# Reading a minibinder interface on a Yersinia protein

A tyrosine in a loop near the start of the target chain stands apart from a binding site built almost entirely of helices. The target is a carboxymuconolactone decarboxylase-like domain-containing protein from Yersinia, and the binder is a helical protein of 83 residues.

Target sequence: MVEQRLYFSKLSPATYEALVSASMSLDKSSLPKMLIELIFMRVSQINGCAFCLDMHGKFLRNHGFDNAKMDVIAGWKLSNLFSEAERAALDWAEAVTHITTSGTPDSTFNALKAHFTDTQISDLTFAISIMNAFNRLAVSLRQ

Starting binder: GETPEEIIERLEEAYRRRFLRLLRKFMKQFEEEEDKNGGELDNEFTYDFFYEFYEAMHEFREQMNGEIKKLREKLEEEERKRQ

Here is the predicted structure of the unmutated complex.
Amino acid sequence: MVEQRLYFSKLSPATYEALVSASMSLDKSSLPKMLIELIFMRVSQINGCAFCLDMHGKFLRNHGFDNAKMDVIAGWKLSNLFSEAERAALDWAEAVTHITTSGTPDSTFNALKAHFTDTQISDLTFAISIMNAFNRLAVSLRQ
Amino acid sequence: GETPEEIIERLEEAYRRRFLRLLRKFMKQFEEEEDKNGGELDNEFTYDFFYEFYEAMHEFREQMNGEIKKLREKLEEEERKRQ
């Protein structure tokens, strides 16, 4: 059993509320919710956040995400179950999550322009960044 | 009075306030459940409790977006009829 280090939502409630509110403000985005949840799932896989994997996995399954597609998210590069838009978004999510080593290549960024507006790319990047923040808090403080 | 943009902004601000009340209510309810169990809740209960809130937040978002969309369409139609 992994022991909780600190209960950050109770210890830093104002900051936690601000972060949750930031994630809520993405509701103005024209990005499909299921695309955002796919991205949340992939980022949470990379960071190993059990809490976030449980939450977003449940959301995807309860809202009609295909189980076969769910099983192969981490292997998306070699799977034909993901649209070109989903593949571009997944590639970007991986590059941003691994930012210190990937260098967020121009080719990965430019592939997004075939599928998303500038505003949607900005929203996607915020979604990735916010999920990484939640993952880091939950993993480091063992929620 | 108010412009269409000001009307939408006022509704969005009201939604932000209602969202914060929902979040605070959820956190208070979670604290009460912890107190009932002597400060101990397992992962299964905790994950289910937070997932239920995530679903509630999603439903609130869908309702808010639907109401804003209907209002925006009404205001745009009224603007066209002035032409």

Structures and binding effects here are computed, not measured, and may be mistaken. Each variant is made from and compared with the template, the best design so far, which is initially the starting binder. Replacements are always in the binder, and residues of the partner are marked as the target's.

## Variant 1: E34L and R72E

E34, in helix 1, rests against target Y7, the loop tyrosine. R72, in helix 2, has no lasting contact. What follows from leucine at the first and a charge reversal at the second?

Prediction: The variant ranks far worse and has no reliable pose. The contacts do not explain this, though the charge reversal might act indirectly.

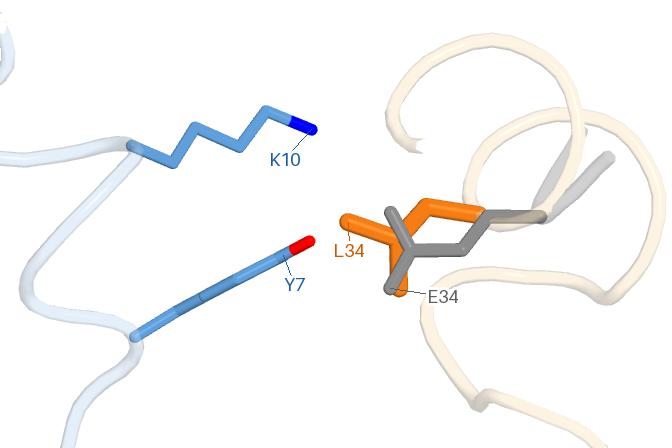
E34L is laid onto the earlier design's pose near target Y7 and K10, with the old side chain gray, the new one orange and target residues blue. The close-ups each come from a single predicted structure, whose polar contacts are dashed; some don't hold up in repeat predictions, and the text doesn't count them.

## Variant 2: F50W and Y54R

In helix 2, F50 touches target F51. Y54 hydrogen-bonds to target K33 and E37 and lies against target M55, H56 and F59. How do tryptophan and arginine fare?

Prediction: Computed binding goes down sharply, and no convincing complex forms. Arginine probably cannot reproduce tyrosine's combination of ring and hydroxyl, and tryptophan may crowd its neighbors.

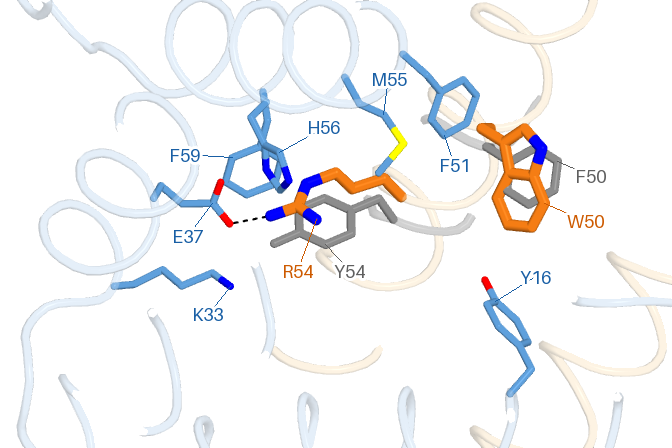
Y54R and F50W are shown with target K33, E37, F51, M55, H56 and F59.

## Variant 3: Y47R and H58P

Y47 covers target A50, F51 and D54, while H58 leans on target F59. What do arginine and proline do to helix 2?

Prediction: The design ranks far worse, with its placement uncertain. Proline lacks the backbone NH that a helix needs, so distortion is plausible, although losing the ring at 47 may also count.

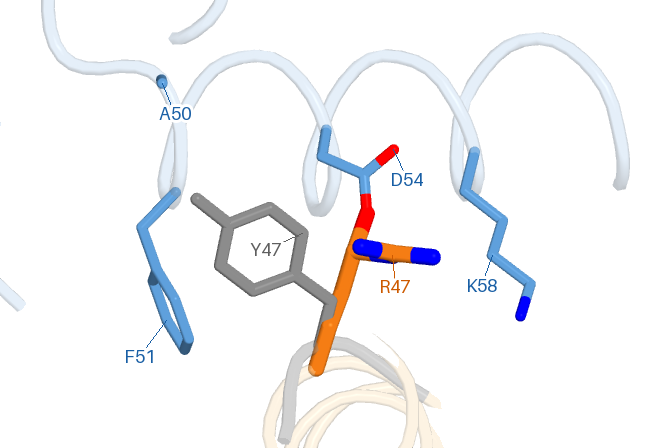
Y47R is shown with target A50, F51, D54 and K58.

## Variant 4: L23V, Y47D and Y51A

L23 meets target E17 and V20, and Y47 meets target A50, F51 and D54. Y51 lies along target M55, K58 and F59 and hydrogen-bonds to target N62. What is the effect of shrinking all three?

Prediction: Computed binding goes down steeply, leaving no dependable pose. Much packing surface is probably lost, and the new aspartate may repel target D54.

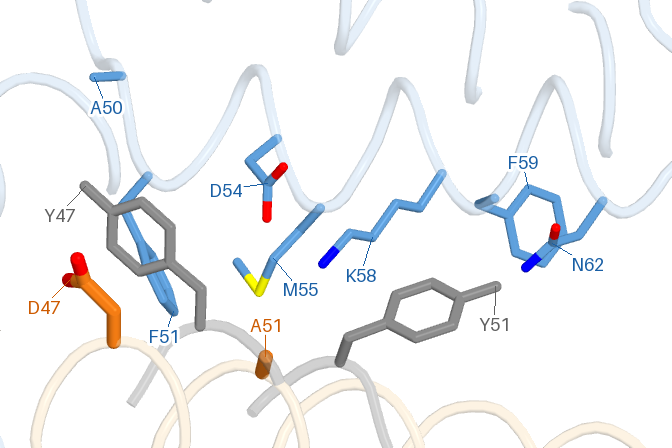
Y51A and Y47D are shown with target F51, D54, M55, K58, F59 and N62.

## Variant 5: R24Q and F30M

In helix 1, R24 forms a salt bridge with target E17, and F30 sits against target Y7. How do glutamine and methionine compare?

Prediction: The pair ranks worse. Q24 hydrogen-bonds to target E17 but offers no opposite charge, and M30 only grazes target Y7. Either weakened contact could account for the decline.

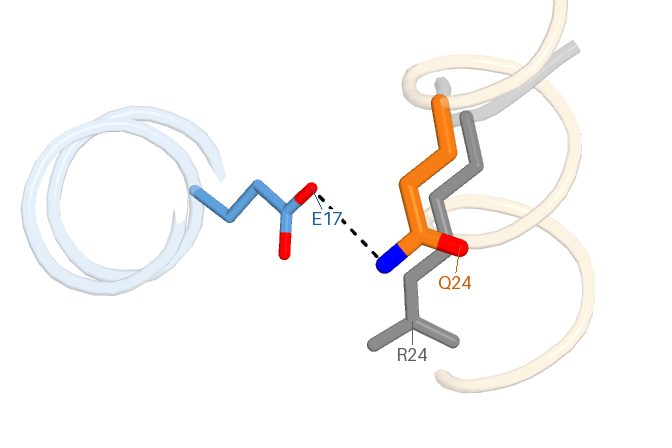
R24Q is shown with target E17.

## Variant 6: E34M and N65R

E34 touches target Y7, and N65, in helix 2, hydrogen-bonds to the backbone of target D27. Do methionine and arginine change the picture?

Prediction: Computed binding stays about level, and the template is retained. M34 reaches target Y7 and K10, R65 preserves the backbone bond, and binder M27 picks up target P13. Both replaced positions seem to allow some latitude.

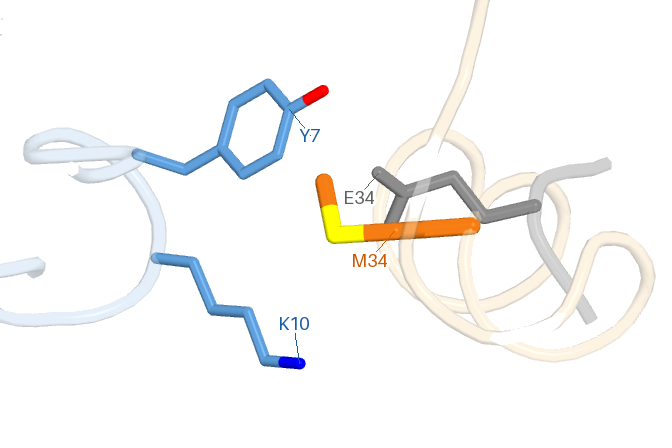
E34M is shown with target Y7 and K10.

## Variant 7: E12P and F30L

E12, in helix 1, makes a salt bridge with target K28, and F30 contacts target Y7. What happens with proline and leucine?

Prediction: Computed binding goes down. Neither new residue holds a contact, and binder F19 and R61 lose packing on target V20 and M24, respectively. Proline may disturb the helix, while leucine appears a poor substitute for a ring beside the tyrosine.

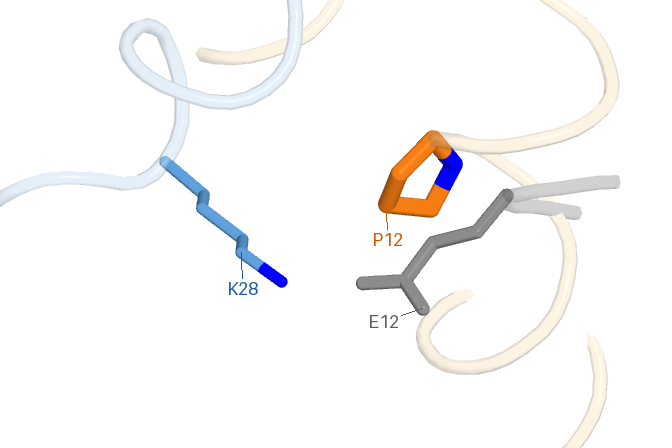
E12P is shown with target K28.

## Variant 8: L23F, F50M and Y54F

L23 touches target E17 and V20, and F50 touches target F51. Y54 combines ring packing with hydrogen bonds to target K33 and E37. How does this set of nonpolar replacements rank?

Prediction: It ranks worse. F23 contacts target Y16 and V20, and M50 stays on target F51. F54 still meets target M55, H56 and F59, but without a hydroxyl it loses the hydrogen bonds. That is a likely cost, though not an isolated one.

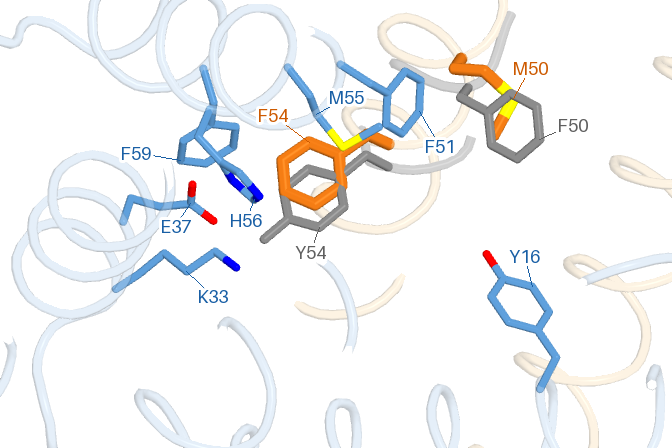
Y54F and F50M are shown with target Y16, K33, E37, F51, M55, H56 and F59.

## Variant 9: R16E, F19M and D48Y

In helix 1, R16 sits near the like-charged target K28, and F19 covers target V20 and M24. In helix 2, D48 pairs with target K58. What is the net effect of replacing them?

Prediction: Computed binding goes down. E16 touches target K28, but binder E12 loses its salt bridge there. M19 keeps only target M24, and Y48 finds no stable partner. The lost charge pairs and packing seem to outweigh any relief from repulsion.

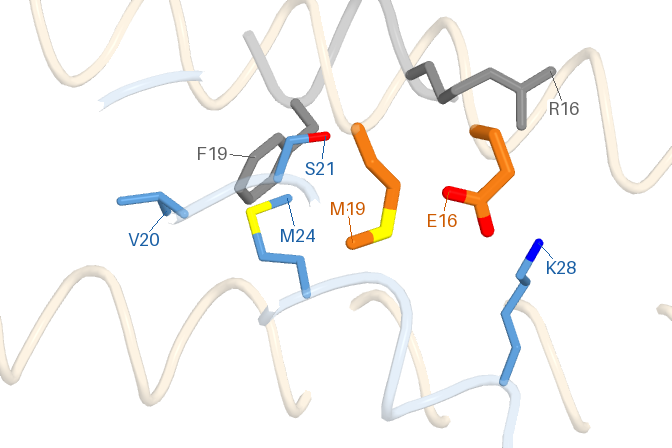
F19M and R16E are shown with target V20, S21, M24 and K28.

## Variant 10: Y47S and F50L

Y47 and F50 both lie against target F51, with Y47 also touching target A50 and D54. How do serine and leucine perform?

Prediction: They rank worse. S47 hydrogen-bonds to target D54 and K58, and L50 still touches target F51, but binder Y51 loses target M55. Exposed hydrogen bonds compete with water and may not repay the lost ring packing.

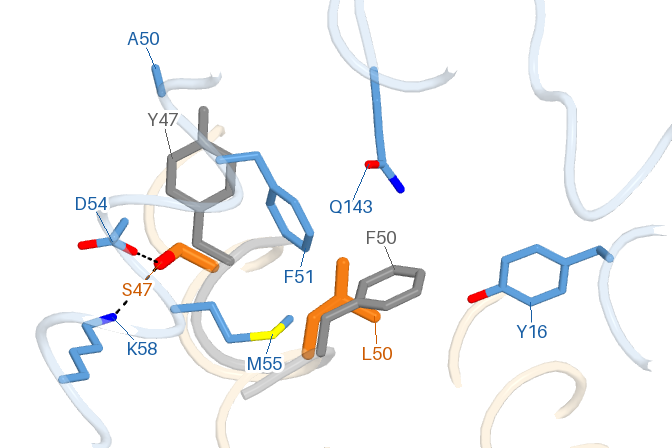
Y47S and F50L are shown with target Y16, A50, F51, D54, M55 and K58.

## Variant 11: M57L and R61N

In helix 2, M57 just brushes target V20. R61 lies against target M24 and D27, close to the positive target K33. What do leucine and asparagine bring?

Prediction: Computed binding goes up, and this variant becomes the template. L57 packs against target M24, while N61 hydrogen-bonds to target D27 and the backbone of target M24. Binder F19 shifts from target V20 to S21, binder M27 meets target P13, and binder E34 pairs with target K10. Relief of repulsion and a closer fit may both help, but the replacements are not tested separately.

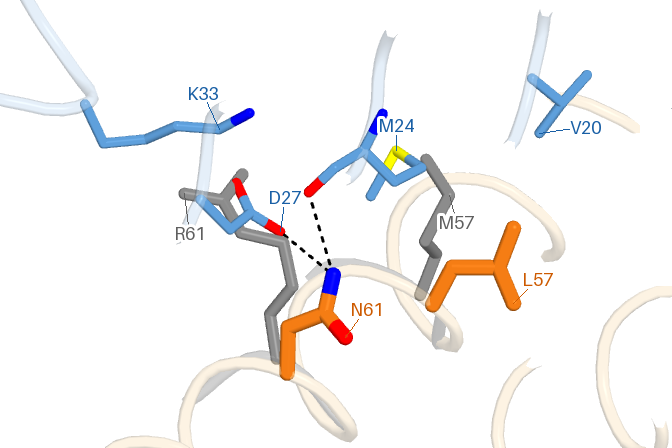
R61N and M57L are shown with target V20, M24, D27 and K33.

## Variant 12: F19L, E31D and Y47F

F19 now covers target S21 and M24. E31, in helix 1, skims target K10, and Y47 meets target A50, F51 and D54. What comes of trimming each?

Prediction: The variant ranks worse. L19 retains only target M24, D31 contacts target K10, and F47 trades target A50 for M55 and K58. Binder D48 loses its salt bridge and binder H58 its hydrogen bond to target D27. These losses may matter as much as the reduced packing at 19.

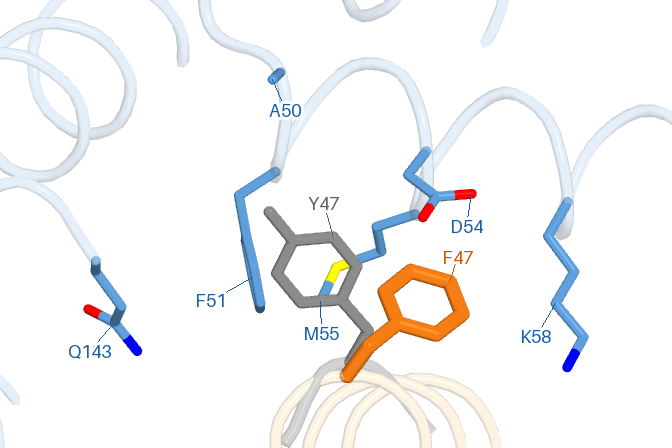
Y47F is shown with target A50, F51, D54, M55 and K58.

## Variant 13: E31D, Y47F and Y51F

E31 is barely in reach of target K10, Y47 rests on target A50, F51 and D54, and Y51 hydrogen-bonds to target N62. What if the acid shortens and both tyrosines lose their hydroxyls?

Prediction: Computed binding goes down. D31 touches target K10 and both rings still pack, but the bond to target N62 disappears. So do the links from binder D48 to target K58 and binder E55 to target H63, suggesting a weakened polar network.

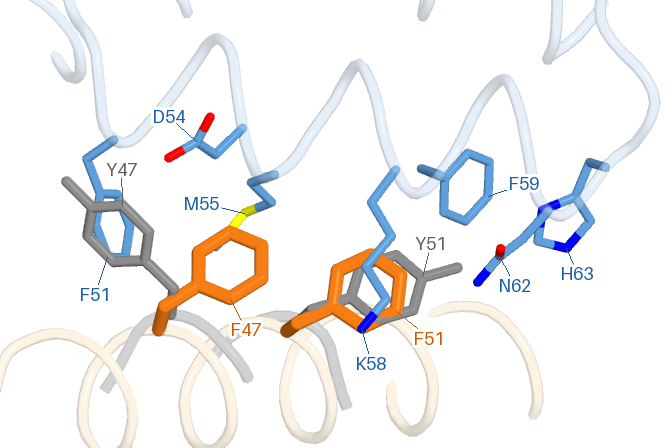
Y51F and Y47F are shown with target F51, D54, M55, K58, F59, N62 and H63.

## Variant 14: Y47F and Y51F

Y47 again starts on target A50, F51 and D54, with Y51 bonded to target N62. What do the phenylalanines do when E31 is left alone?

Prediction: This design also ranks worse. The same polar links vanish, although binder N65 gains a hydrogen bond to target K28. E31D is therefore not needed for the decline, and the hydroxyl at 51, which has a clear partner, is the likelier loss.

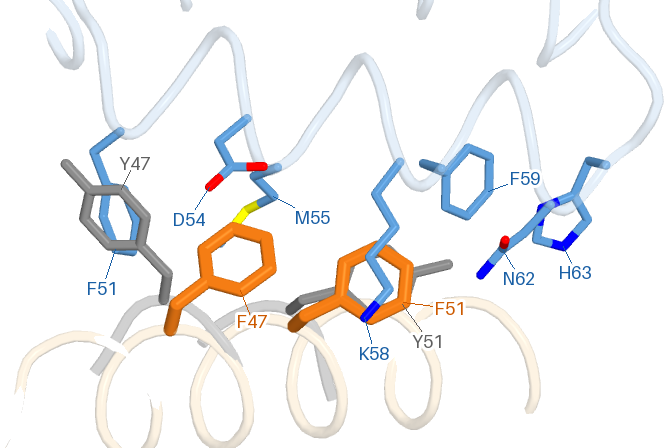
Y47F and Y51F are shown with target F51, D54, M55, K58, F59, N62 and H63.

## Variant 15: L20Q and Y54T

L20, in helix 1, touches target E17. Y54 spans target M24, M55, H56 and F59 and bonds to target K33 and E37. How do glutamine and threonine fit?

Prediction: Computed binding goes down a long way. Q20 hydrogen-bonds to target S21, but T54 keeps only target M24 and M55, and binder H58 loses target F59. Threonine has a hydroxyl, yet seems too short to deliver it or fill the tyrosine's space.

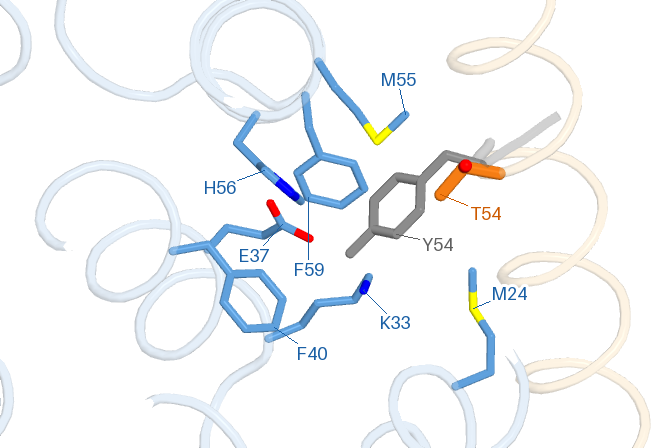
Y54T is shown with target M24, K33, E37, F40, M55, H56 and F59.

## Variant 16: E34L, F50H and F53M

E34 touches target Y7 and pairs with target K10. F50 meets target F51, and F53, in helix 2, grazes target Y16. What results from leucine, histidine and methionine?

Prediction: The combination ranks better and takes over as the template. L34 packs against target Y7 and K10, and the backbone of binder L41, in the loop, gains a hydrogen bond to target Y7. H50 and M53 keep much the same contacts as before. A snugger fit around the tyrosine may help, though no single replacement can take the credit. E34L also appears in variant 1, so that setback may reflect R72E or the earlier template.

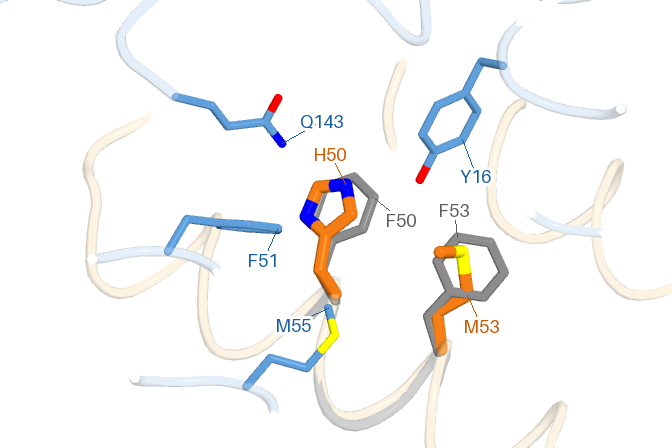
F50H and F53M are shown with target Y16, F51, M55 and Q143.

## Variant 17: L20R, Y47F and N61M

L20 touches target E17, and Y47 covers target A50, F51 and D54. N61 hydrogen-bonds to target D27 and the backbone of target M24. Where do these replacements leave the design?

Prediction: It ranks about the same, so the template stands. R20 hardly reaches target E17, and F47 packs against target F51, D54, M55 and K58. M61 exchanges hydrogen bonds for packing on target M24, D27 and K28. Position 61 may accept either uncharged side chain, and the hydroxyl at 47 may be dispensable, unless opposing effects cancel.

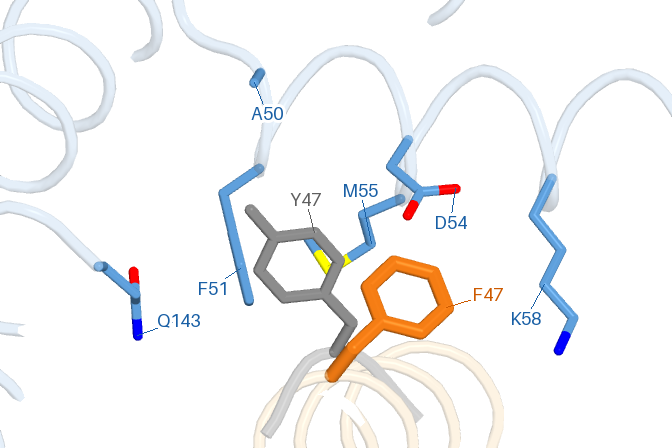
Y47F is shown with target A50, F51, D54, M55 and K58.

## Variant 18: L34F and H58Q

L34 lies against target Y7 and K10. H58 hydrogen-bonds to target D27 and touches target K33 and F59. How do phenylalanine and glutamine compare?

Prediction: Computed binding goes down. F34 keeps only target Y7, and the bond from binder L41 is lost. Q58 packs against target M24 and F59 and bonds to target K33 instead of D27. The larger ring may unsettle the loop contact, or the rerouted bond may be less favorable.

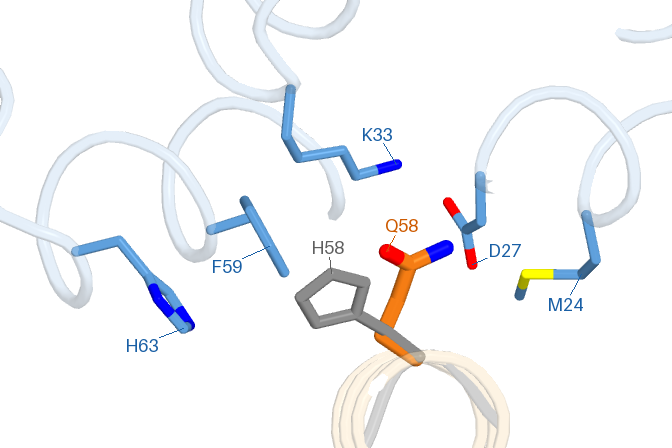
H58Q is shown with target M24, D27, K33, F59 and H63.

## The resulting design

The overall best is variant 16, which carries E34L, F50H, F53M, M57L and R61N. It ranks far better than the starting binder, and its interface is predicted with confidence.

Final binder: GETPEEIIERLEEAYRRRFLRLLRKFMKQFEEELDKNGGELDNEFTYDFHYEMYEALHEFNEQMNGEIKKLREKLEEEERKRQ

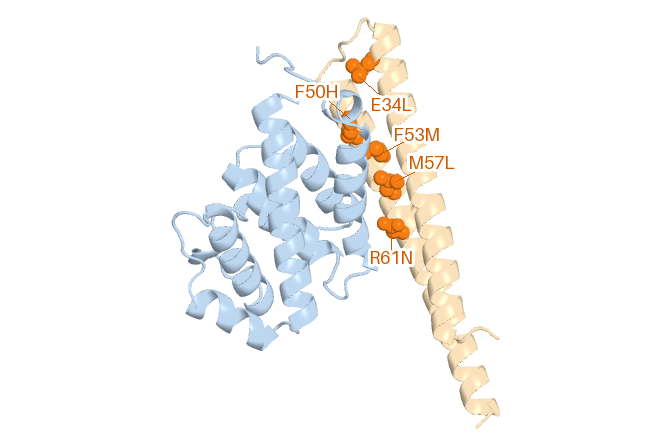
The final complex shows the target in pale blue and the binder in pale orange, with side chains that differ from the start as orange spheres.

## What this target wants from a binder

The predictions favor an aromatic face on helix 2, although grouped replacements make each position's role an inference. Binder Y54 supplies a ring for target M55, H56 and F59 and a hydroxyl for target K33 and E37. Binder Y51 similarly combines packing with a bond to target N62. Positions 47 and 50 suit modest rings beside target F51. Around these, the models favor binder D48 opposite target K58, binder H58 beside target D27, and an uncharged residue at 61.

On helix 1, they favor F19 over target M24, R24 paired with target E17, and F30 against target Y7. A flexible nonpolar residue such as leucine suits position 34, between target Y7 and K10.

The computed results argue against proline within the helices, small or charged substitutes for the interface tyrosines, and removing the hydroxyl at 51 or 54.